A nanobody against the PLAT domain of human polycystin-1

The starting design is a 124-residue nanobody: EVQLVESGGGLVQPGGSLRLSCAASGFTLSKYSISWVRQAPGKGLEWIGRIIKSGKTYYNPSLESLVTISRDNSKNTLYLQMNSLRAEDTATYYCARLTLGGGGGGGGYTYDVWGQGTTVTVSS

Its target is the polycystin-1 PLAT domain: FKYEILVKTGWGRGSGTTAHVGIMLYGVDSRSGHRHLDGDRAFHRNSLDIFRIATPHSLGSVWKIRVWHDNKGLSPAWFLQHVIVRDLQTARSAFFLVNDWLSVETEANGGLVEKE

Computed backbone of the complex, before any changes:
């Protein structure tokens, strides 16, 4: 089963991250497990990054995401605007507004956020 | 005056080890996150690792088995231990202080204090 994950980084100065980003999708039928979102020049300021993952079973309707980063690199803090998950089998999409920082040093969210 | 000063660089043979020091003055080192960074001749900056306020360390995966960052709060000094040195480790090594929410309402990191660097040359 194929899913497309669209990740929008904020436009403000310093919004991008040098850290490696991971995600887990929570569906009504199953979970994706931990997935690394790797890409060349991904997660720079104002970027829209598009990833595809495959699962052995349908997730069903995706109702929650967990997103994190590993706090590595010179500038690991990340302003995450939103995530869109597209189920490529059903053409359904789920929108997750985050609009906040993932920053270990600020302790506001740390390096991890969950959104429903 | 807020300062970071690196020392302990020099000439070392391949396979050798070296410990670099980063002495802080004008501020308490343990109240900030500090990165070690290096720049090889003709190359860009390469992040080595960071120690955060709690003492937790993060490393560049390509260097993780070769380097260790430690902090001695009684001496207000940060250390970089490097082992199994290779010619490609020849660089100028810097420590840099991270601050948060720097300038203009940004919520991201900025490095507001840099040392002048200490040079390591790995040569047979």
């Amino acid at each position: 089963f194929k899913y497309e994950i669209l990740v929008k980084t904020g436009w403000g100065r310093g919004s991008g991250t040098t850290a490696h980003v991971g995600i887990m999708l929570y569906g009504v039928d199953s979970r994706s497990g931990h997935r690394h979102l790797d890409g060349d020049r991904a997660f720079h300021r104002n970027s829209l990054d598009i990833f595809r993952i495959a699962t052995p079973h349908s997730l069903g309707s995706v109702w929650k995401i967990r997103v994190w980063h590993d706090n590595k690199g010179l500038s690991p803090a990340w302003f995450l605007q939103h995530v869109i998950v597209r189920d490529l089998q059903t053409a359904r999409s789920a929108f997750f507004l985050v609009n906040d920082w993932l920053s270990v040093e600020t302790e506001a969210n740390g390096g991890l956020v969950e959104k429903e | 005056e807020v300062q970071l000063v690196e020392s302990g660089g020099g000439l070392v043979q391949p396979g050798g080890s070296l410990r670099l020091s980063c002495a802080a003055s004008g501020f308490t080192l343990s109240k900030y996150s500090i990165s070690w960074v290096r720049q090889a001749p003709g190359k860009g900056l390469e992040w080595i690792g960071r120690i955060i306020k709690s003492g937790k360390t993060y490393y560049n995966p390509s260097l993780e088995s070769l380097v260790t960052i430690s902090r001695d709060n009684s001496k207000n000094t940060l250390y970089l231990q490097m082992n199994s040195l290779r010619a490609e480790d020849t660089a100028t090594y810097y420590c840099a202080r991270l601050t948060l929410g720097g300038g203009g309402g940004g919520g991201g990191y900025t490095y507001d204090v840099w040392g002048q660097g200490t040079t390591v040359t790995v040569s047979s």

All structures and binding outcomes here come from computation rather than experiment. Numbering is sequential along each chain and follows no antibody scheme.

The binder sits mainly on the target's Asn71–Ala77 loop and on target Glu105. From the framework, Trp47 lies against target Lys72, Gly73 and Leu74, and Pro61 against Lys72. In CDR2, Arg50 hydrogen-bonds to the loop's backbone and forms a salt bridge with Glu105, while Tyr58 rests on Asn71. Ser33 in CDR1 hydrogen-bonds to Glu105, and CDR3 makes contact through Leu100, Tyr109 and Tyr111. All mutations are in the binder.

Trial 1. Gly101→Pro stiffens a CDR3 position that has no lasting target contact. The mutant is predicted to engage the target about as tightly as the starting design, which stays in place. The proline meets target Thr106, but binder Ser33 loses its hydrogen bond to target Glu105, perhaps an even trade.

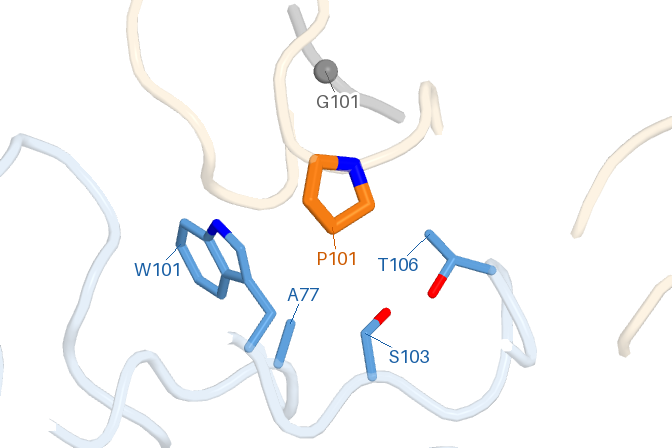
Gly101→Pro, with the old residue in gray, the new one in orange and target Ala77, Trp101, Ser103 and Thr106 in blue. Throughout, dashed lines are the polar contacts of just the one model drawn; only those that persist from model to model count as bonds in the text.

Trial 2. Gly104→Asp, Gly107→Tyr and Tyr109→Val all alter CDR3. The glycines graze target Arg13 and Trp101 respectively, while Tyr109 hydrogen-bonds to target Asn71 and Glu105 and covers Ser75–Ala77. The set is computed to be roughly binding-neutral and is not kept. Asp104 forms a salt bridge with target Arg13 and Tyr107 leans on target Trp101, which may offset what the short, nonpolar valine gives up.

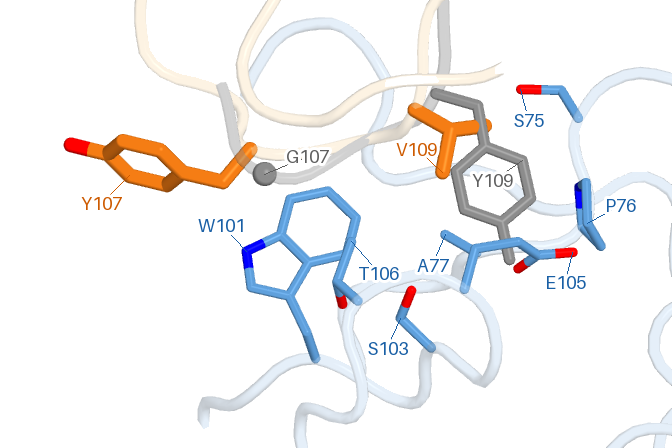
Tyr109→Val and Gly107→Tyr, with target Ser75–Ala77, Trp101 and Glu105.

Trial 3. Leu100→Lys, Gly106→Glu and Gly108→Trp replace a leucine lying against target Glu105 and two glycines that skim target Trp101. With these, the modelled binder grips about the same, so they are dropped. Trp108 spreads over target Arg13, Gly14 and Trp101, but Lys100 finds no partner and binder Tyr109 leaves target Ser75–Ala77. The gains and losses plausibly cancel.

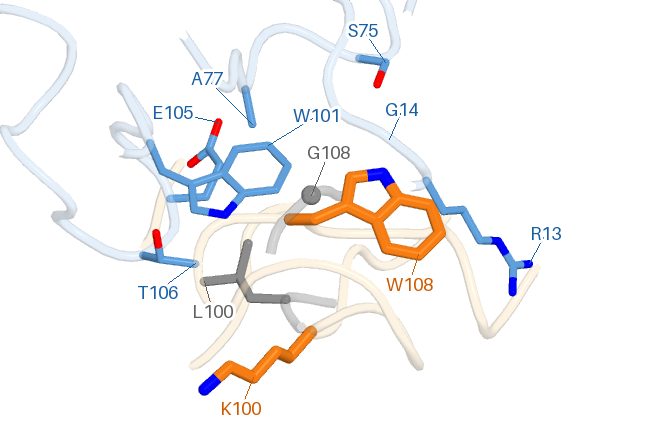
Gly108→Trp and Leu100→Lys, with target Arg13, Gly14, Trp101 and Glu105.

Trial 4. Leu98→Arg adds positive charge at a CDR3 position that just reaches target Glu105. Predicted binding is essentially untouched, and the starting design stays. The arginine forms a salt bridge with Glu105 and a hydrogen bond to target Ser75. Binder Leu100 and Tyr109 lose some packing, which may absorb any benefit.

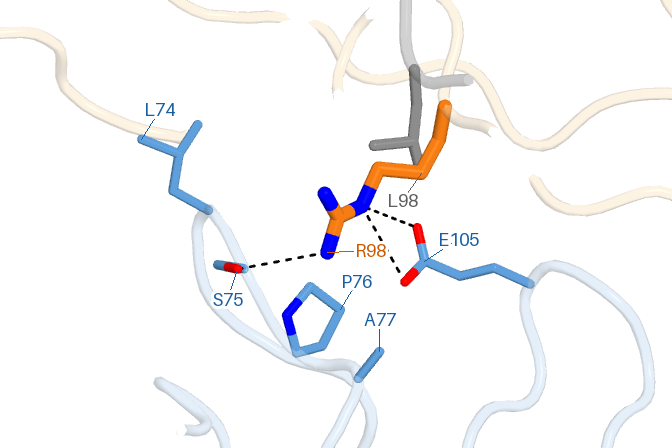
Leu98→Arg, with target Leu74–Ala77 and Glu105.

Trial 5. Arg50→Ile, Tyr59→Lys and Gly103→Trp come together. Arg50 links the target loop to Glu105, Tyr59 brushes target Lys72, and Gly103 has no regular partner. Carrying these, the binder is expected to attach far less firmly, and they are discarded. No reliable binding arrangement emerges. Isoleucine cannot supply arginine's charge or hydrogen bonds, a plausible cause, though no mutation is tested alone.

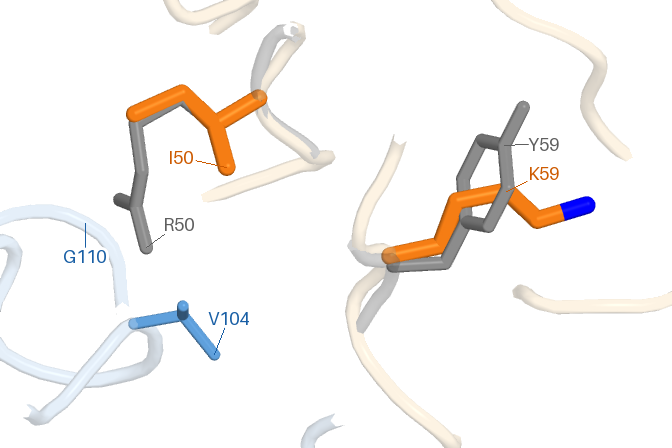
Arg50→Ile and Tyr59→Lys, with the old binder laid onto the new pose beside target Val104 and Gly110.

Trial 6. Tyr111→Leu removes a CDR3 side chain that rests on target Leu74 and hydrogen-bonds to its backbone. The binder bearing it is predicted to engage less tightly than the starting design and is set aside. Leu111 makes no stable contact, and the binder shifts position. The tyrosine's reach and hydroxyl probably help seat the loop.

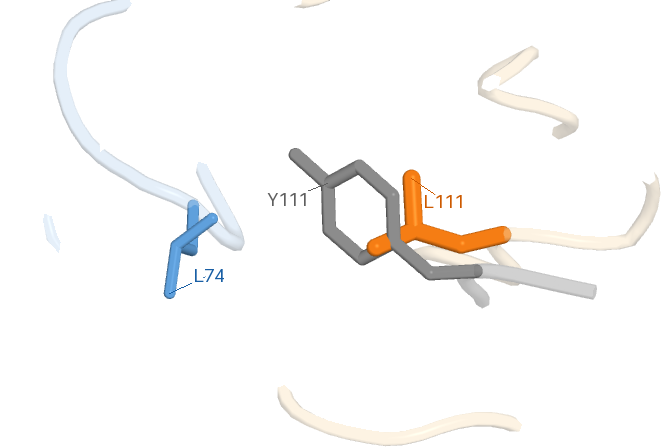
Tyr111→Leu, with target Leu74.

Trial 7. Leu29→Ile, in CDR1, accompanies Leu98→Arg and Gly106→Ser. Leu29 has no regular target partner, while Leu98 and Gly106 graze target Glu105 and Trp101 respectively. The combination is a slight predicted gain for binding and becomes the best design so far. Arg98 pairs with target Glu105, and binder Arg50 adds a hydrogen bond to the backbone of target Leu74. The source of the gain is unclear, since arginine alone is neutral in trial 4 and neither Ile29 nor Ser106 holds a contact.

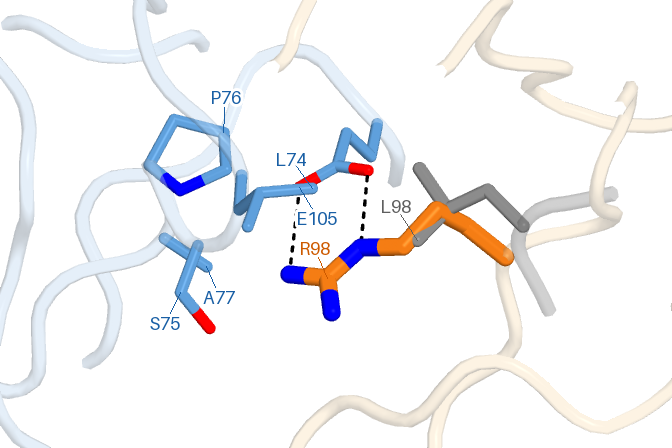
Leu98→Arg, with target Leu74–Ala77 and Glu105.

Trial 8. Arg98→Met swaps the side chain salt-bridged to target Glu105 for a flexible, uncharged one. With it, the modelled binder grips about the same, so arginine stays. Methionine only brushes target Leu74, Pro76 and Glu105, while binder Ser106 gains hydrogen bonds to target Arg13 and Trp101. The salt bridge appears replaceable.

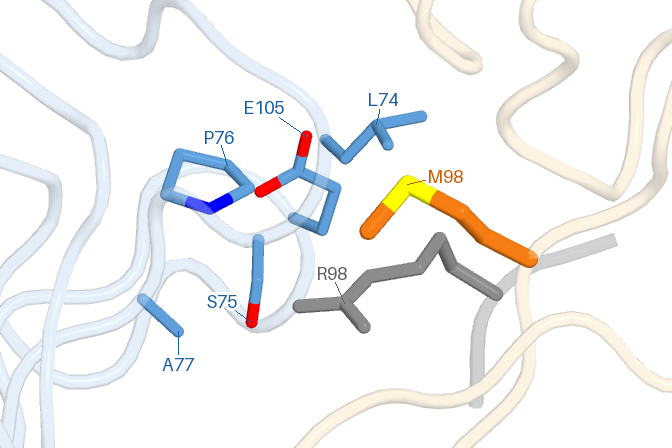
Arg98→Met, with target Leu74–Ala77 and Glu105.

Trial 9. Gly101→Pro is now made in the best design so far, where the glycine again lacks a lasting contact. Binding is expected to be largely untouched, and the mutation is left out. This time the proline meets target Trp101, and binder Leu100 reaches target Thr106. Such extra packing seems to count for little.

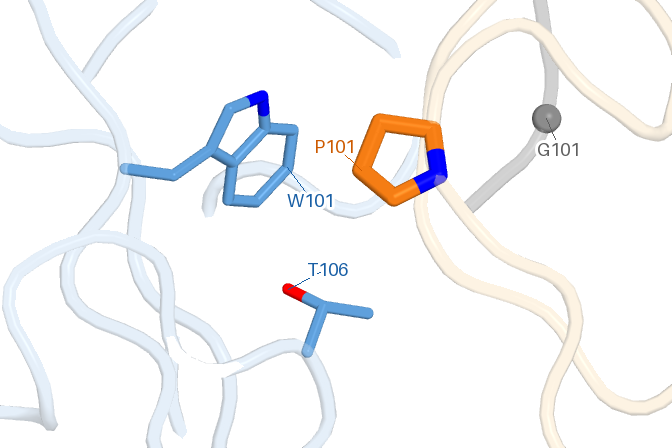
Gly101→Pro, with the old binder laid onto the new pose beside target Trp101 and Thr106.

Trial 10. Thr110→Lys changes a residue between binder Tyr109 and Tyr111 that has no persistent target contact. Carrying it, the binder is predicted to attach more firmly, making this the best design so far. The lysine finds no target partner either, so the contacts do not explain the gain.

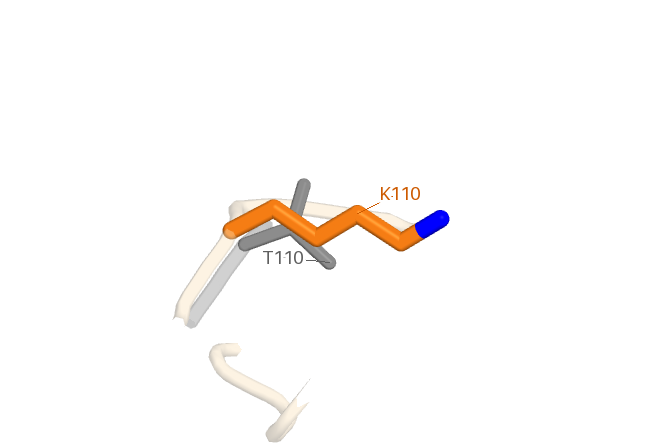
Thr110→Lys, with no target residue close enough to draw.

Trial 11. Arg98→Leu restores the original residue in place of the arginine paired with target Glu105. This binder is computed to engage less tightly than the best design so far and is not kept. Leucine still touches Glu105, but the salt bridge goes, and binder Val37 and Arg50 lose contacts with target Leu74. Since methionine is tolerated in trial 8, leucine's branched shape may matter more than the missing charge.

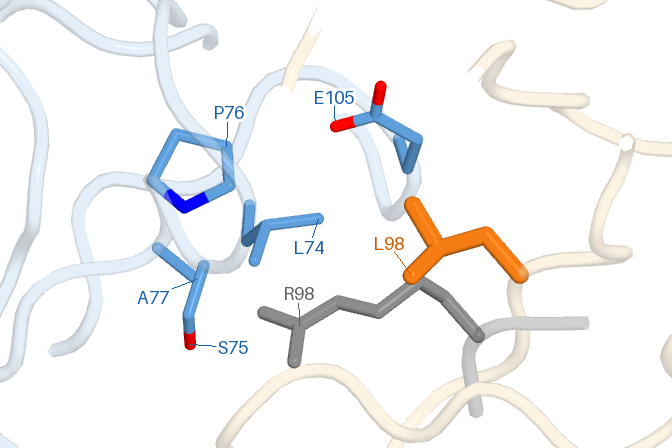
Arg98→Leu, with target Leu74–Ala77 and Glu105.

Trial 12. Ser33→Tyr enlarges the CDR1 residue that sits against target Glu105 and hydrogen-bonds to it. The mutation is a large predicted loss for binding and is rejected. The binder can no longer be placed with confidence. An aromatic ring probably does not fit where serine's small side chain does.

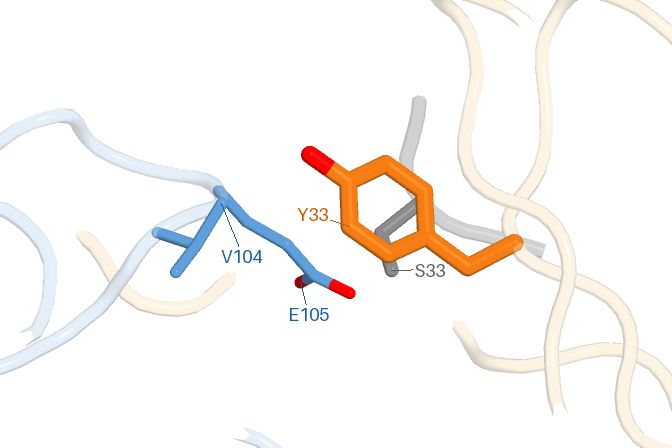
Ser33→Tyr, with target Val104 and Glu105.

Trial 13. Tyr58→Gln replaces the CDR2 ring, now lying against target Asn71 and Val104, with a flexible amide. With it, the modelled binder grips far worse, so tyrosine stays. There is no dependable complex to inspect, but glutamine may lack the flat surface needed here.

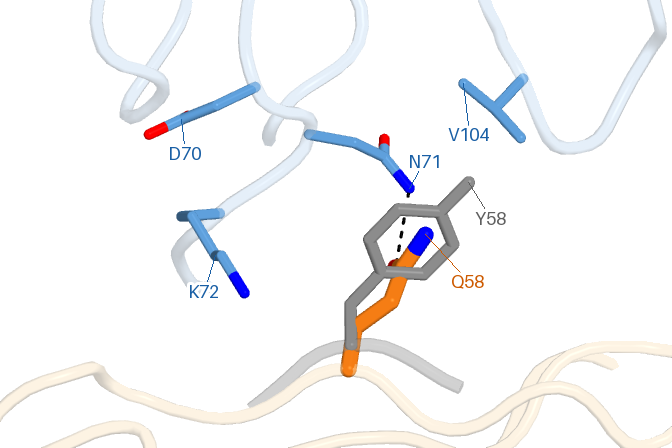
Tyr58→Gln, with target Asp70, Asn71, Lys72 and Val104.

Trial 14. Tyr58→Ser keeps a hydroxyl but removes the same ring from target Asn71 and Val104. Binding is expected to be severely compromised, and the mutation is dropped. The binder's placement is again uncertain. Both polar replacements fare poorly, which suggests that the ring's packing matters.

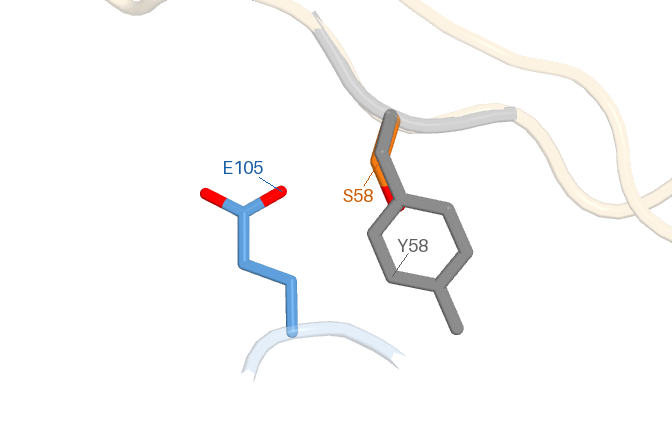
Tyr58→Ser, with the old binder laid onto the new pose beside target Glu105.

Trial 15. Tyr109→Arg replaces a side chain that now contacts target Ala77 and Trp101 and hydrogen-bonds to target Ser103 and Thr106. Carrying it, the binder is predicted to attach far less firmly, and it is discarded. Arginine hydrogen-bonds to the backbone of target Gly14, Gly16 and Ala77, but abandons Ser103 and Thr106, and binder Ser33 lets go of target Glu105. The new bonds apparently cannot make up the difference. Valine may be tolerated here in trial 2 only because of its companion mutations.

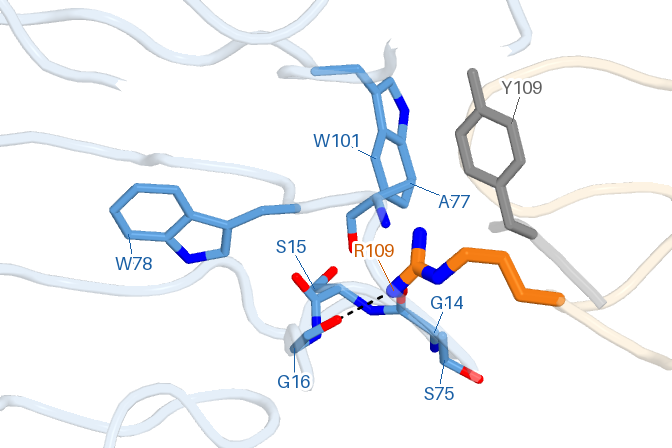
Tyr109→Arg, with target Gly14, Gly16, Ser75, Ala77 and Trp101.

Trial 16. Arg98→Gly removes the whole side chain that pairs with target Glu105. The binder bearing it is predicted to engage slightly more tightly than the best design so far, and takes its place. Glycine holds no contact, but binder Tyr109 regains target Ser75 and Pro76, and binder Tyr58 trades target Val104 for Asp70. The freed space may let neighbors settle. Size alone is no explanation, since leucine does worse than the larger arginine in trial 11.

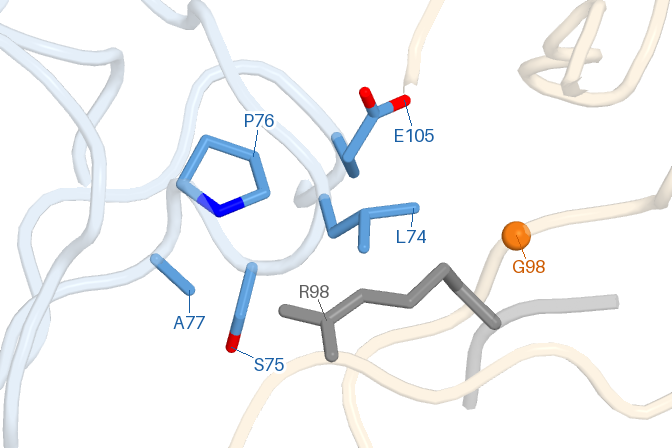
Arg98→Gly, with target Leu74–Ala77 and Glu105.

The best design overall carries Leu29→Ile, Leu98→Gly, Gly106→Ser and Thr110→Lys: EVQLVESGGGLVQPGGSLRLSCAASGFTISKYSISWVRQAPGKGLEWIGRIIKSGKTYYNPSLESLVTISRDNSKNTLYLQMNSLRAEDTATYYCARGTLGGGGGSGGYKYDVWGQGTTVTVSS

Its predicted binding is far better than that of the starting design, and its interface is modelled with moderate confidence.

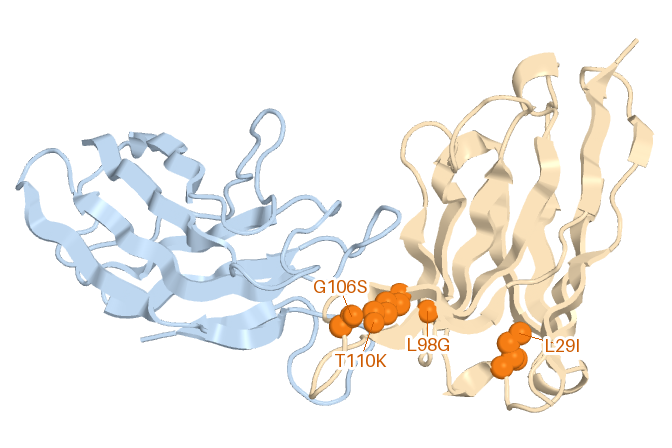
The final complex, with the target pale blue, the binder pale orange and the side chains that differ from the start as orange spheres.

The predictions favor a binder that holds both the target's Asp70–Ala77 loop and its Glu105. That calls for a small hydrogen-bonding residue at binder position 33 and tyrosines at 58, 109 and 111, the last two supplying hydrogen bonds as well as packing. Binder Arg50 probably anchors the loop's backbone, and framework Val37, Trp47 and Pro61 add nonpolar contact, although those three are untested. Binder position 98 needs no salt bridge and slightly prefers glycine to arginine, while lysine is favored at 110 for reasons the contacts do not reveal. The changes to avoid are bulk at 33, loss of the rings at 58 and 111, arginine at 109 and a return to leucine at 98. Extra contacts from the glycine-rich stretch of CDR3 bring no net predicted gain in the combinations tried.